A nanobody against a SnoaL-like protein from Trichoderma

A histidine in a short loop between two strands was the landmark of this site on a SnoaL-like domain-containing protein from Trichoderma. The binder was a nanobody, and all three of its binding loops (CDR1, CDR2 and CDR3) reached the target near this residue. Every structure and every effect on binding described here was computed, and none was measured.

Target sequence: MSPQPIEKITKIYTHLLTLHPESSPDALDQFASYFSPSCKVYLKSMREANDPATDRAAIVSHLREYLKDQVLEQRNVISQSVSEDGEGGVRVFVEMENRYNVHGQILDRFPETLVATFDEEGLVNSFKLYSCRSHIVMLIQTATGEGPYSEAVMK

Starting nanobody: QVQLQESGGGLVQPGGSLRLSCSASGSFIRNYIMGWYRQALGKQRELVANITGGGKTKYIDSVKGRFTISRDNAKNMVYLQMNSLKPEDTAVYFCNAQRYRVYDGEIVDDYWGQGTQVTVSS

Predicted structure:
Amino acid sequence: MSPQPIEKITKIYTHLLTLHPESSPDALDQFASYFSPSCKVYLKSMREANDPATDRAAIVSHLREYLKDQVLEQRNVISQSVSEDGEGGVRVFVEMENRYNVHGQILDRFPETLVATFDEEGLVNSFKLYSCRSHIVMLIQTATGEGPYSEAVMK
Amino acid sequence: QVQLQESGGGLVQPGGSLRLSCSASGSFIRNYIMGWYRQALGKQRELVANITGGGKTKYIDSVKGRFTISRDNAKNMVYLQMNSLKPEDTAVYFCNAQRYRVYDGEIVDDYWGQGTQVTVSS
Repeated sequence: MSPQPIEKITKIYTHLLTLHPESSPDALDQFASYFSPSCKVYLKSMREANDPATDRAAIVSHLREYLKDQVLEQRNVISQSVSEDGEGGVRVFVEMENRYNVHGQILDRFPETLVATFDEEGLVNSFKLYSCRSHIVMLIQTATGEGPYSEAVMK
Repeated sequence: QVQLQESGGGLVQPGGSLRLSCSASGSFIRNYIMGWYRQALGKQRELVANITGGGKTKYIDSVKGRFTISRDNAKNMVYLQMNSLKPEDTAVYFCNAQRYRVYDGEIVDDYWGQGTQVTVSS
């Protein structure tokens, strides 16, 4: 029996919770293996990801850049639902409040919403993350000195 | 959970140089803001320099241009290069690893080494 759609998403996040900037290539490849070889994956907010990862190699590349600046330390699911279309397609919605470490800056209770769909093999083929990415970008800029915001905005 | 061990302290003449090293174990320093603090006899511990996981540095005014903090995340090491040393730099130097909560600035993790003595005298 295939795992329920919620269990598939939980497994992805359980793996992501083990990842850090120094994770091995094999750990990154294992993360990508939860996704369809042909996919549309946004690991960051939709605005930032006008250019989603569309295959497993791109997921690994995007994940490596992600981990340079942020580490997921806690996932708190607030609500979730599963919707079925008339053709047996499945869509998962998850509302979360997550904890991130951004270069030693702990961002608690960060709201994120995930919408995900699956291919016929049960692999995730769409992974859309909705969040206010500006908070994380500002924390990255604080920690690196590099970023898009003026000094006035950063105050 | 993070164990920090300093080395490289010693006796040096004014104008001399020392390089302090801090070895970390138990966690990856990339996840922390790393710092050097010092405490002179009879004084409060004060920040000297810190460096974020992203490489941004801060220094107190009295050491700017003379001291350089750096990190090697792959070796889990932090360094303090101290040049043009003055007698007032005499202190015990402590390595520190911190994380803080963004919304109120509270320190949520705070780990310290045992310290290494630096003495600057002729």

Residues are numbered sequentially along each chain, without an antibody numbering scheme. The landmark was target His103. At the start, CDR2 lay against it and the nearby Ala143, CDR3 ran along target Gly104 to Ile106, and CDR1 reached across to His20, Pro21, Glu22 and Lys68. Each candidate was made from the best design so far, called the baseline, and compared with it.

1. The first candidate had isoleucine in place of Tyr100 in CDR3. The tyrosine had packed against target Gln105 and hydrogen-bonded to it, while its backbone paired with target Gly104 and Ile106. The mutation was predicted to be helpful, and the candidate became the baseline. Isoleucine kept the backbone bonds but gave up the contacts with Gln105, so the contacts alone did not explain the gain. Side chains that branch at the β-carbon favor an extended backbone, which may have steadied the pairing.

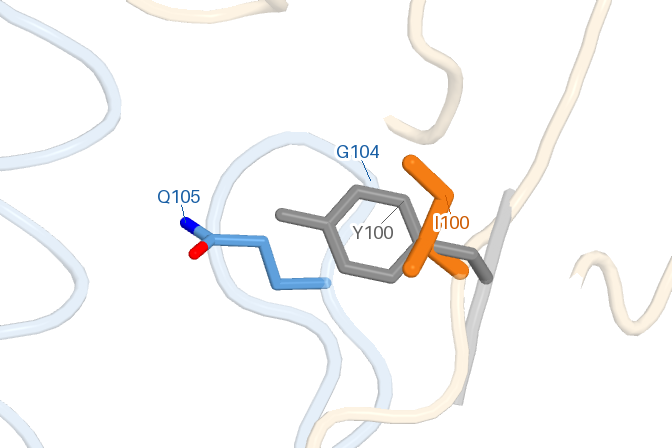
Isoleucine in place of binder Tyr100 near target Gly104 and Gln105, with the old side chain in gray, the new one in orange and the target's residues in blue. The close-ups each come from a single predicted structure, whose polar contacts are dashed; some don't hold up in repeat predictions, and the text doesn't count them.

2. Lysine was put in place of Arg101, a CDR3 residue that only grazed target Ile106. Predicted affinity hardly moved, and the baseline stood. The lysine packed against Ile106 and formed a salt bridge with target Asp108, but it also brought its positive charge close to target Arg99. Attraction and repulsion may have cancelled, amid several small contact shifts elsewhere.

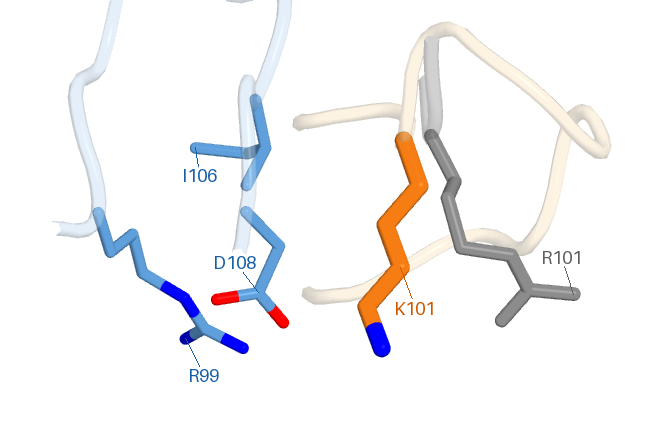
Lysine in place of binder Arg101, with target Arg99, Ile106 and Asp108.

3. In CDR1, proline stood in place of Phe28, whose ring had rested on target His20. The mutation was predicted to be harmless but brought no advantage, so it was not kept. Proline made only a glancing contact with target Glu22, while binder Arg30 gained a salt bridge to that glutamate. Either the ring contributed little or the new bridge made up for its loss.

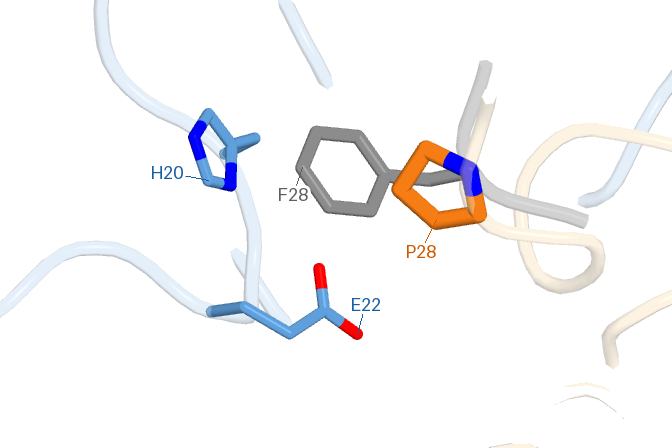
Proline in place of binder Phe28, with target His20 and Glu22.

4. This candidate carried histidine in place of Ile100, which held target Gly104 and Ile106 through its backbone. It ranked worse and was set aside. The same backbone bonds remained, so the contacts offered no explanation. Histidine, like the original tyrosine, lacks a β-branch, which fitted the idea that this side chain worked by shaping the nanobody's own loop.

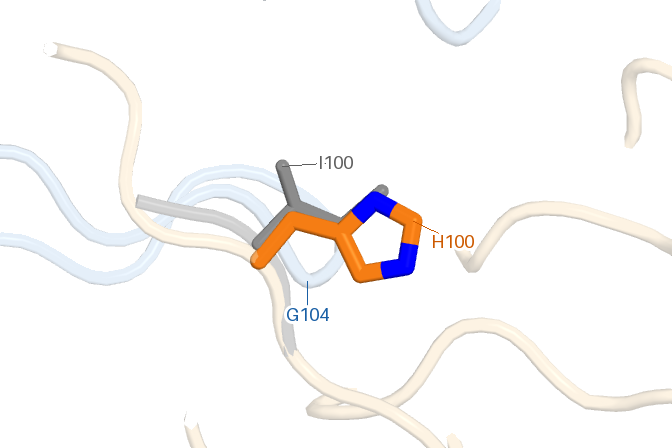
Histidine in place of binder Ile100, with target Gly104.

5. Aspartate was introduced in place of Gly53, a CDR2 residue in light contact with target His103. Predicted affinity fell steeply, and the mutation was dropped. The nanobody could no longer be placed on the target with confidence, leaving no new contacts to interpret. Glycine takes up minimal space and permits backbone angles that other residues resist, and either property could have mattered so near the histidine.

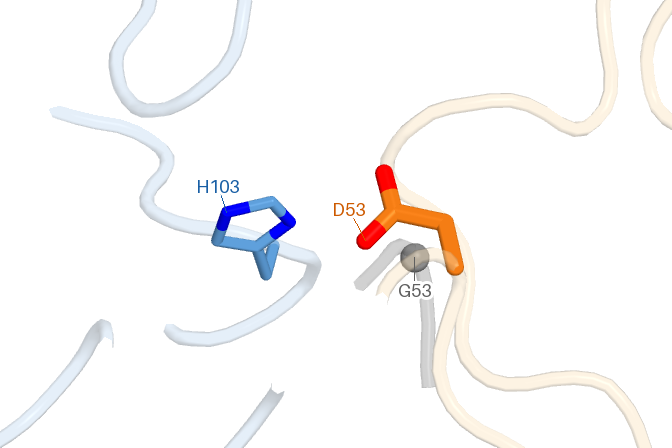
Aspartate in place of binder Gly53, with target His103.

6. The next candidate had tyrosine in place of Gly54, whose backbone hydrogen-bonded to target His103. It came out far behind in the prediction and was discarded. No reliable binding arrangement emerged. CDR2 approached both the histidine and the helix bearing target Ala143, and an added side chain probably obstructed that approach or distorted the turn.

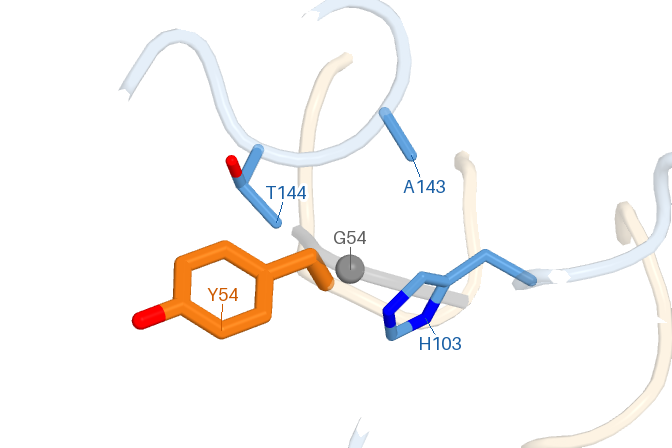
Tyrosine in place of binder Gly54, with target His103, Ala143 and Thr144.

7. Two mutations came together: methionine in place of Gly54 and methionine in place of Ile100. Both old residues had bonded through their backbones, the glycine to target His103 and the isoleucine to target Gly104 and Ile106. The candidate was expected to be a much weaker binder, and neither mutation was kept. Its position on the target was uncertain. The effects could not be separated, although the tyrosine result suggested that losing Gly54 might have been enough.

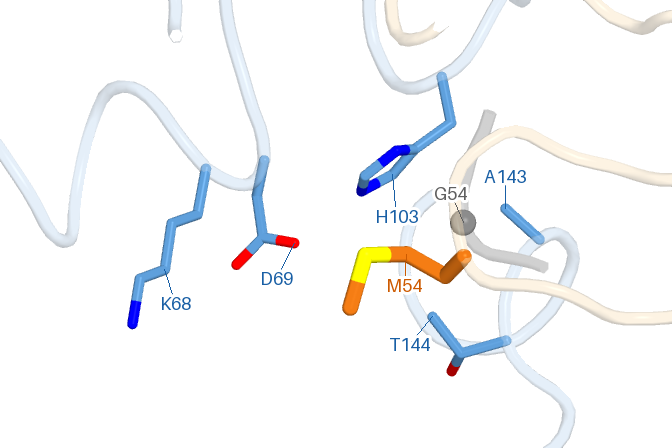
Methionine in place of binder Gly54, with target Lys68, Asp69, His103, Ala143 and Thr144.

8. Leucine was put in place of Ile33, the CDR1 residue that packed against target Gly104. This was predicted to be very harmful, and isoleucine stayed. The modelled complex was too uncertain to show new contacts. The two residues are equal in size and similarly hydrophobic, so shape was the likely cause. A target glycine exposes bare backbone, and moving the branch one carbon outward may have spoiled a close fit against it.

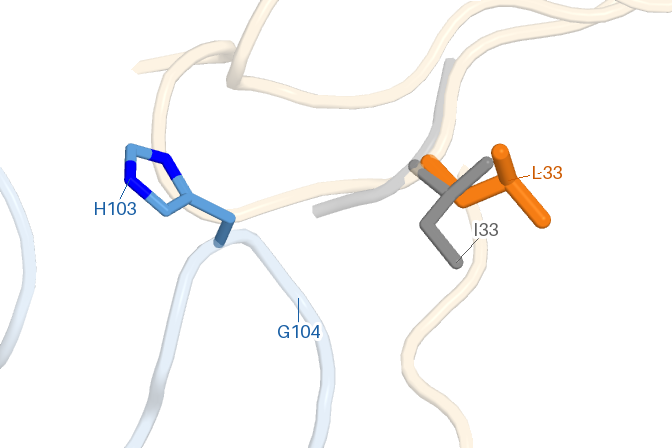
Leucine in place of binder Ile33, with target His103 and Gly104.

9. Aspartate went in place of Arg101, which still had only its faint contact with target Ile106. Predicted affinity rose, and this candidate became the baseline. The aspartate touched Ile106 just as lightly, while neighboring binder Tyr103 gained packing against target Leu107. Since lysine had performed like arginine, the benefit may have come from removing a long, positive side chain from the vicinity of target Arg99.

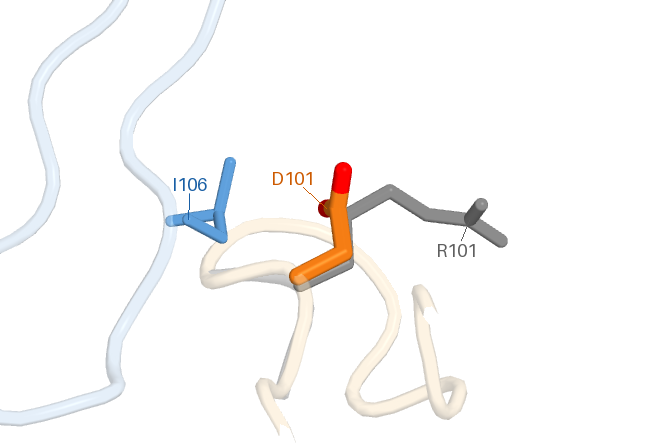
Aspartate in place of binder Arg101, with target Ile106.

10. Valine was tried in place of Gly54, the CDR2 residue with a backbone bond to target His103. The candidate ranked far worse and was rejected. It yielded no dependable model of the complex. Aromatic, flexible and compact replacements had now all fared badly, which suggested that this position needed glycine's backbone freedom or had almost no room for a side chain.

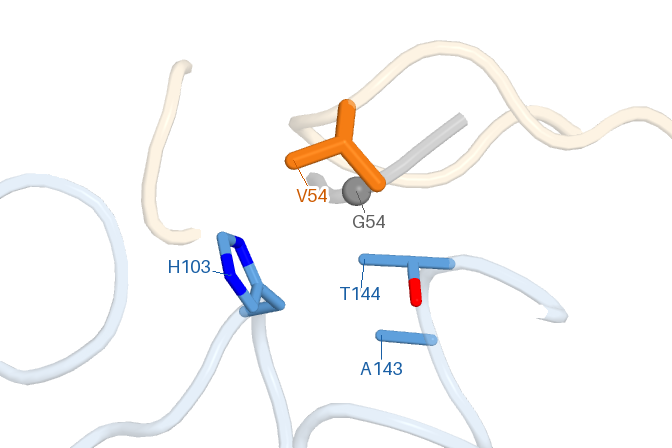
Valine in place of binder Gly54, with target His103, Ala143 and Thr144.

11. This candidate combined histidine in place of Tyr32 with isoleucine in place of Val102. The CDR1 tyrosine had brushed target His103 and Gly104. The CDR3 valine had packed among target Gln105, Ile106, Leu107 and Leu139 and paired its backbone with Ile106. Predicted affinity fell sharply, and the baseline was retained. How the candidate would sit on the target was unclear. An extra carbon might have overfilled the valine's niche, or the tyrosine might have supported the loops, but neither mutation was tested alone.

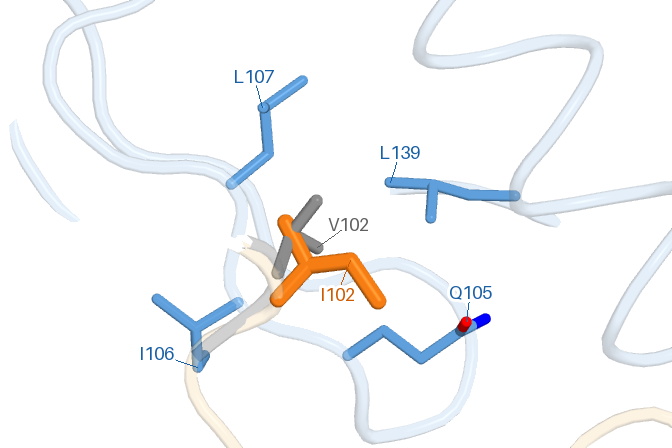
Isoleucine in place of binder Val102, with target Gln105, Ile106, Leu107 and Leu139.

12. Within CDR3, leucine in place of Ile100 was paired with threonine in place of Val108. The isoleucine had made the backbone bonds to target Gly104 and Ile106, and the valine had packed against Ile106. The candidate came out behind in the prediction and was not pursued. Leucine preserved the backbone bonds, but threonine scarcely reached Ile106. Losing the β-branch at position 100, putting a hydroxyl beside a hydrophobic target residue, or both could have been responsible.

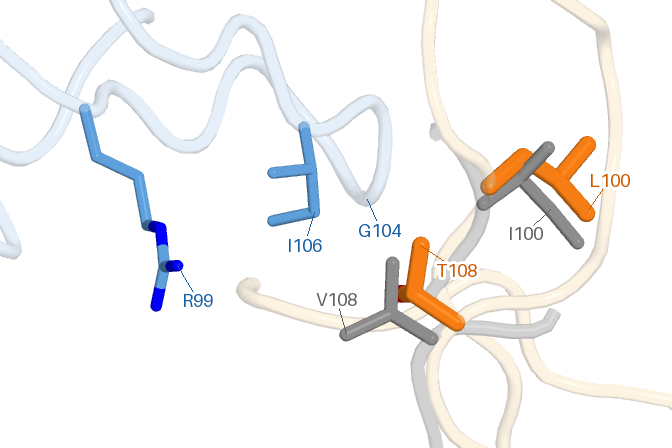
Leucine in place of binder Ile100 and threonine in place of binder Val108, with target Arg99, Gly104 and Ile106.

13. Alanine was put in place of both Asn31 in CDR1 and Tyr103 in CDR3. The asparagine's backbone had hydrogen-bonded to target Asn101, and the tyrosine had lain against target Leu107 and His135. A weaker binder was expected, so the baseline stayed. Ala31 kept the backbone bond, but Ala103 made no lasting contact, and binder Val102 lost its packing on Leu107. Reduced packing was a plausible cause, though it could not be assigned to one mutation.

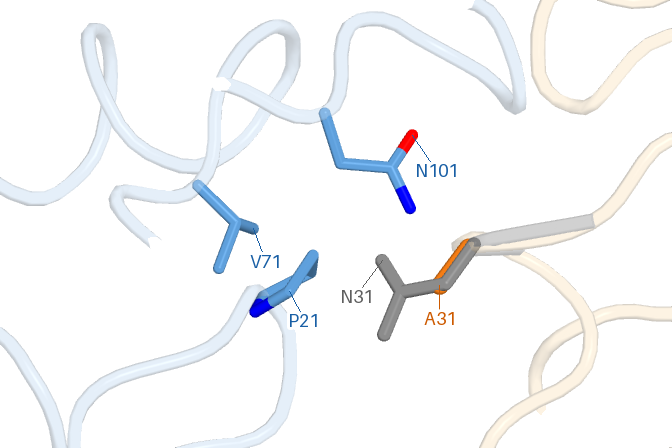
Alanine in place of binder Asn31, with target Pro21, Val71 and Asn101.

14. The same positions changed again, with leucine in place of Asn31, the backbone partner of target Asn101, and asparagine in place of Tyr103, which covered target Leu107 and His135. The candidate ranked better, and both mutations entered the baseline. Leu31 kept the backbone bond and packed against target Pro21, Val71 and Asn101. Asn103 only skimmed target Leu107 and Asp108, while binder Gly53 gained a backbone hydrogen bond to target His103. Leucine filling a largely nonpolar patch was the likeliest explanation, but no candidate isolated it. The tyrosine was evidently dispensable in this combination.

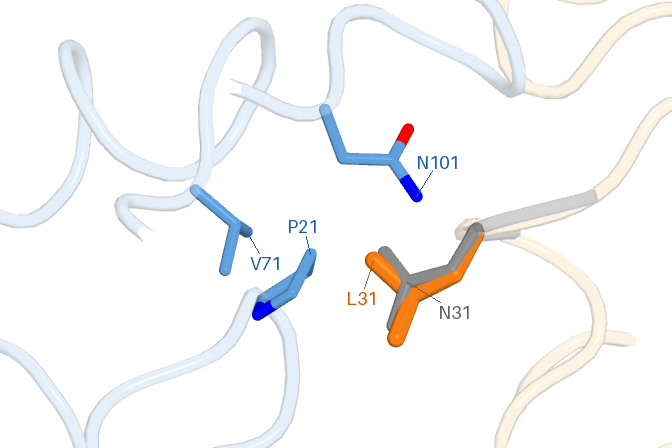
Leucine in place of binder Asn31, with target Pro21, Val71 and Asn101.

15. Lysine was put in place of Arg30 in CDR1. The arginine had packed on target Pro21, formed a salt bridge with Glu22 and hydrogen-bonded to the backbone of Lys68. The candidate was expected to be a stronger binder and became the baseline. Lysine lost the salt bridge but kept the other interactions and added packing against target Lys68. Its slimmer tip may have fitted better while still offering a positive hydrogen-bond donor to the target's backbone.

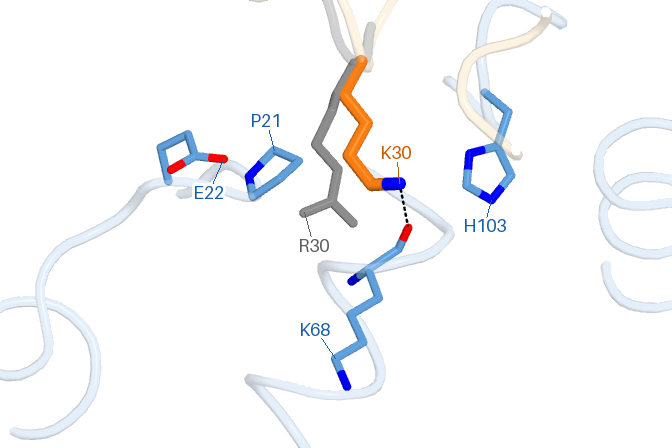
Lysine in place of binder Arg30, with target Pro21, Glu22, Lys68 and His103.

16. This candidate had leucine in place of Gly53, whose backbone was by then hydrogen-bonded to target His103, including to that residue's own backbone. The mutation was predicted to be severely harmful and was abandoned. No trustworthy placement was found. Because a nonpolar side chain fared as poorly as the charged aspartate, the likely problem was crowding or backbone strain.

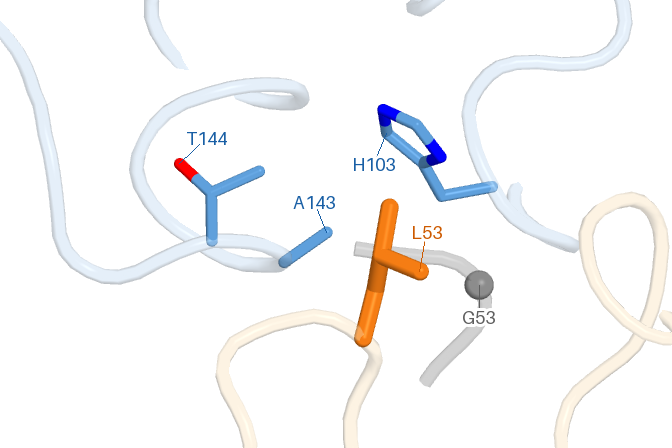
Leucine in place of binder Gly53, with target His103, Ala143 and Thr144.

17. Aspartate was introduced in place of Lys30, which packed against target Pro21 and Lys68 and bonded to the latter's backbone. The candidate ranked far worse, and lysine was retained. Aspartate still touched Pro21, but it lost both interactions with Lys68 and set a negative charge near target Glu22. Unlike lysine or arginine, it was short and could not donate a side-chain hydrogen bond, which probably compounded the repulsion.

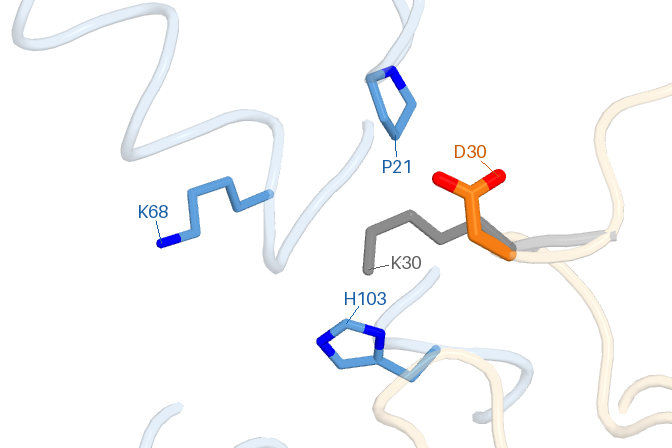
Aspartate in place of binder Lys30, with target Pro21, Lys68 and His103.

18. Alanine was put in place of Asp101, which by then lay close to the like charge of target Asp108. The candidate came out level in the prediction, and aspartate stayed. Alanine removed that unfavorable pairing and made only slight contact with target Ile106. A negative charge therefore seemed unnecessary, consistent with the earlier gain having come from removing a long, positive side chain.

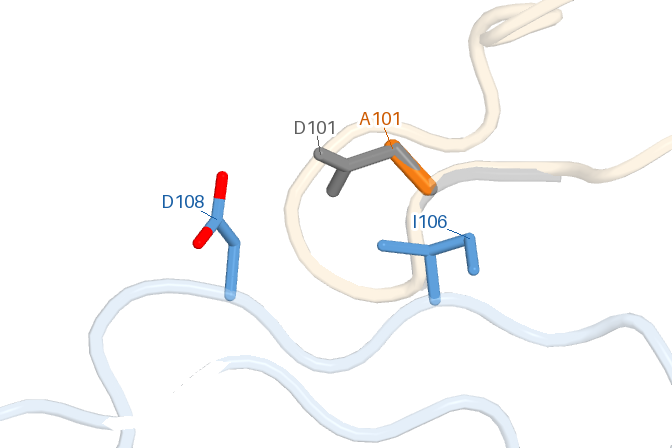
Alanine in place of binder Asp101, with target Ile106 and Asp108.

The best design overall was candidate 15, which carried Lys30, Leu31, Ile100, Asp101 and Asn103. It was expected to be a much stronger binder than the starting nanobody, and its interface was modelled with confidence.

Final nanobody: QVQLQESGGGLVQPGGSLRLSCSASGSFIKLYIMGWYRQALGKQRELVANITGGGKTKYIDSVKGRFTISRDNAKNMVYLQMNSLKPEDTAVYFCNAQRIDVNDGEIVDDYWGQGTQVTVSS

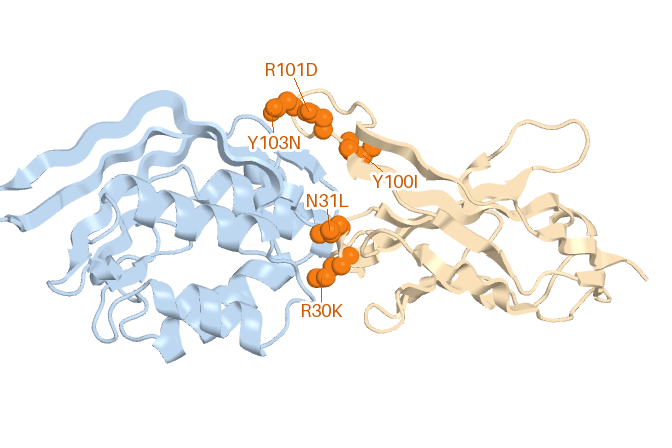
The whole final complex, with the target in pale blue, the binder in pale orange and the side chains that differ from the start as orange spheres.

The predictions favored a binder that gripped the backbone around target His103 and Gly104 with a close fit. Binder Gly53, Gly54 and Ile33 served that fit, and every replacement tried for them was predicted to be very harmful. Beside them, binder Thr52 and Lys56 hydrogen-bonded to target Ala143, though neither was varied.

Along the target strand from Gln105 to Leu107, the predictions favored backbone pairing through a β-branched isoleucine at binder position 100, and a short side chain, aspartate or alanine, at 101. Binder Val102 and Val108 supplied hydrophobic packing and were best left alone, although each was changed only alongside another mutation. Binder Arg99, also untested, kept its salt bridge to target Glu73.

In CDR1, the predictions favored lysine at position 30, reaching the backbone of target Lys68, and leucine at 31, tested together with Asn103, against target Pro21 and Val71. The aromatic rings at binder positions 28 and 103 appeared replaceable. The changes to avoid were any side chain at binder positions 53 or 54, a differently branched residue at 33, and a negative charge at 30 beside target Glu22.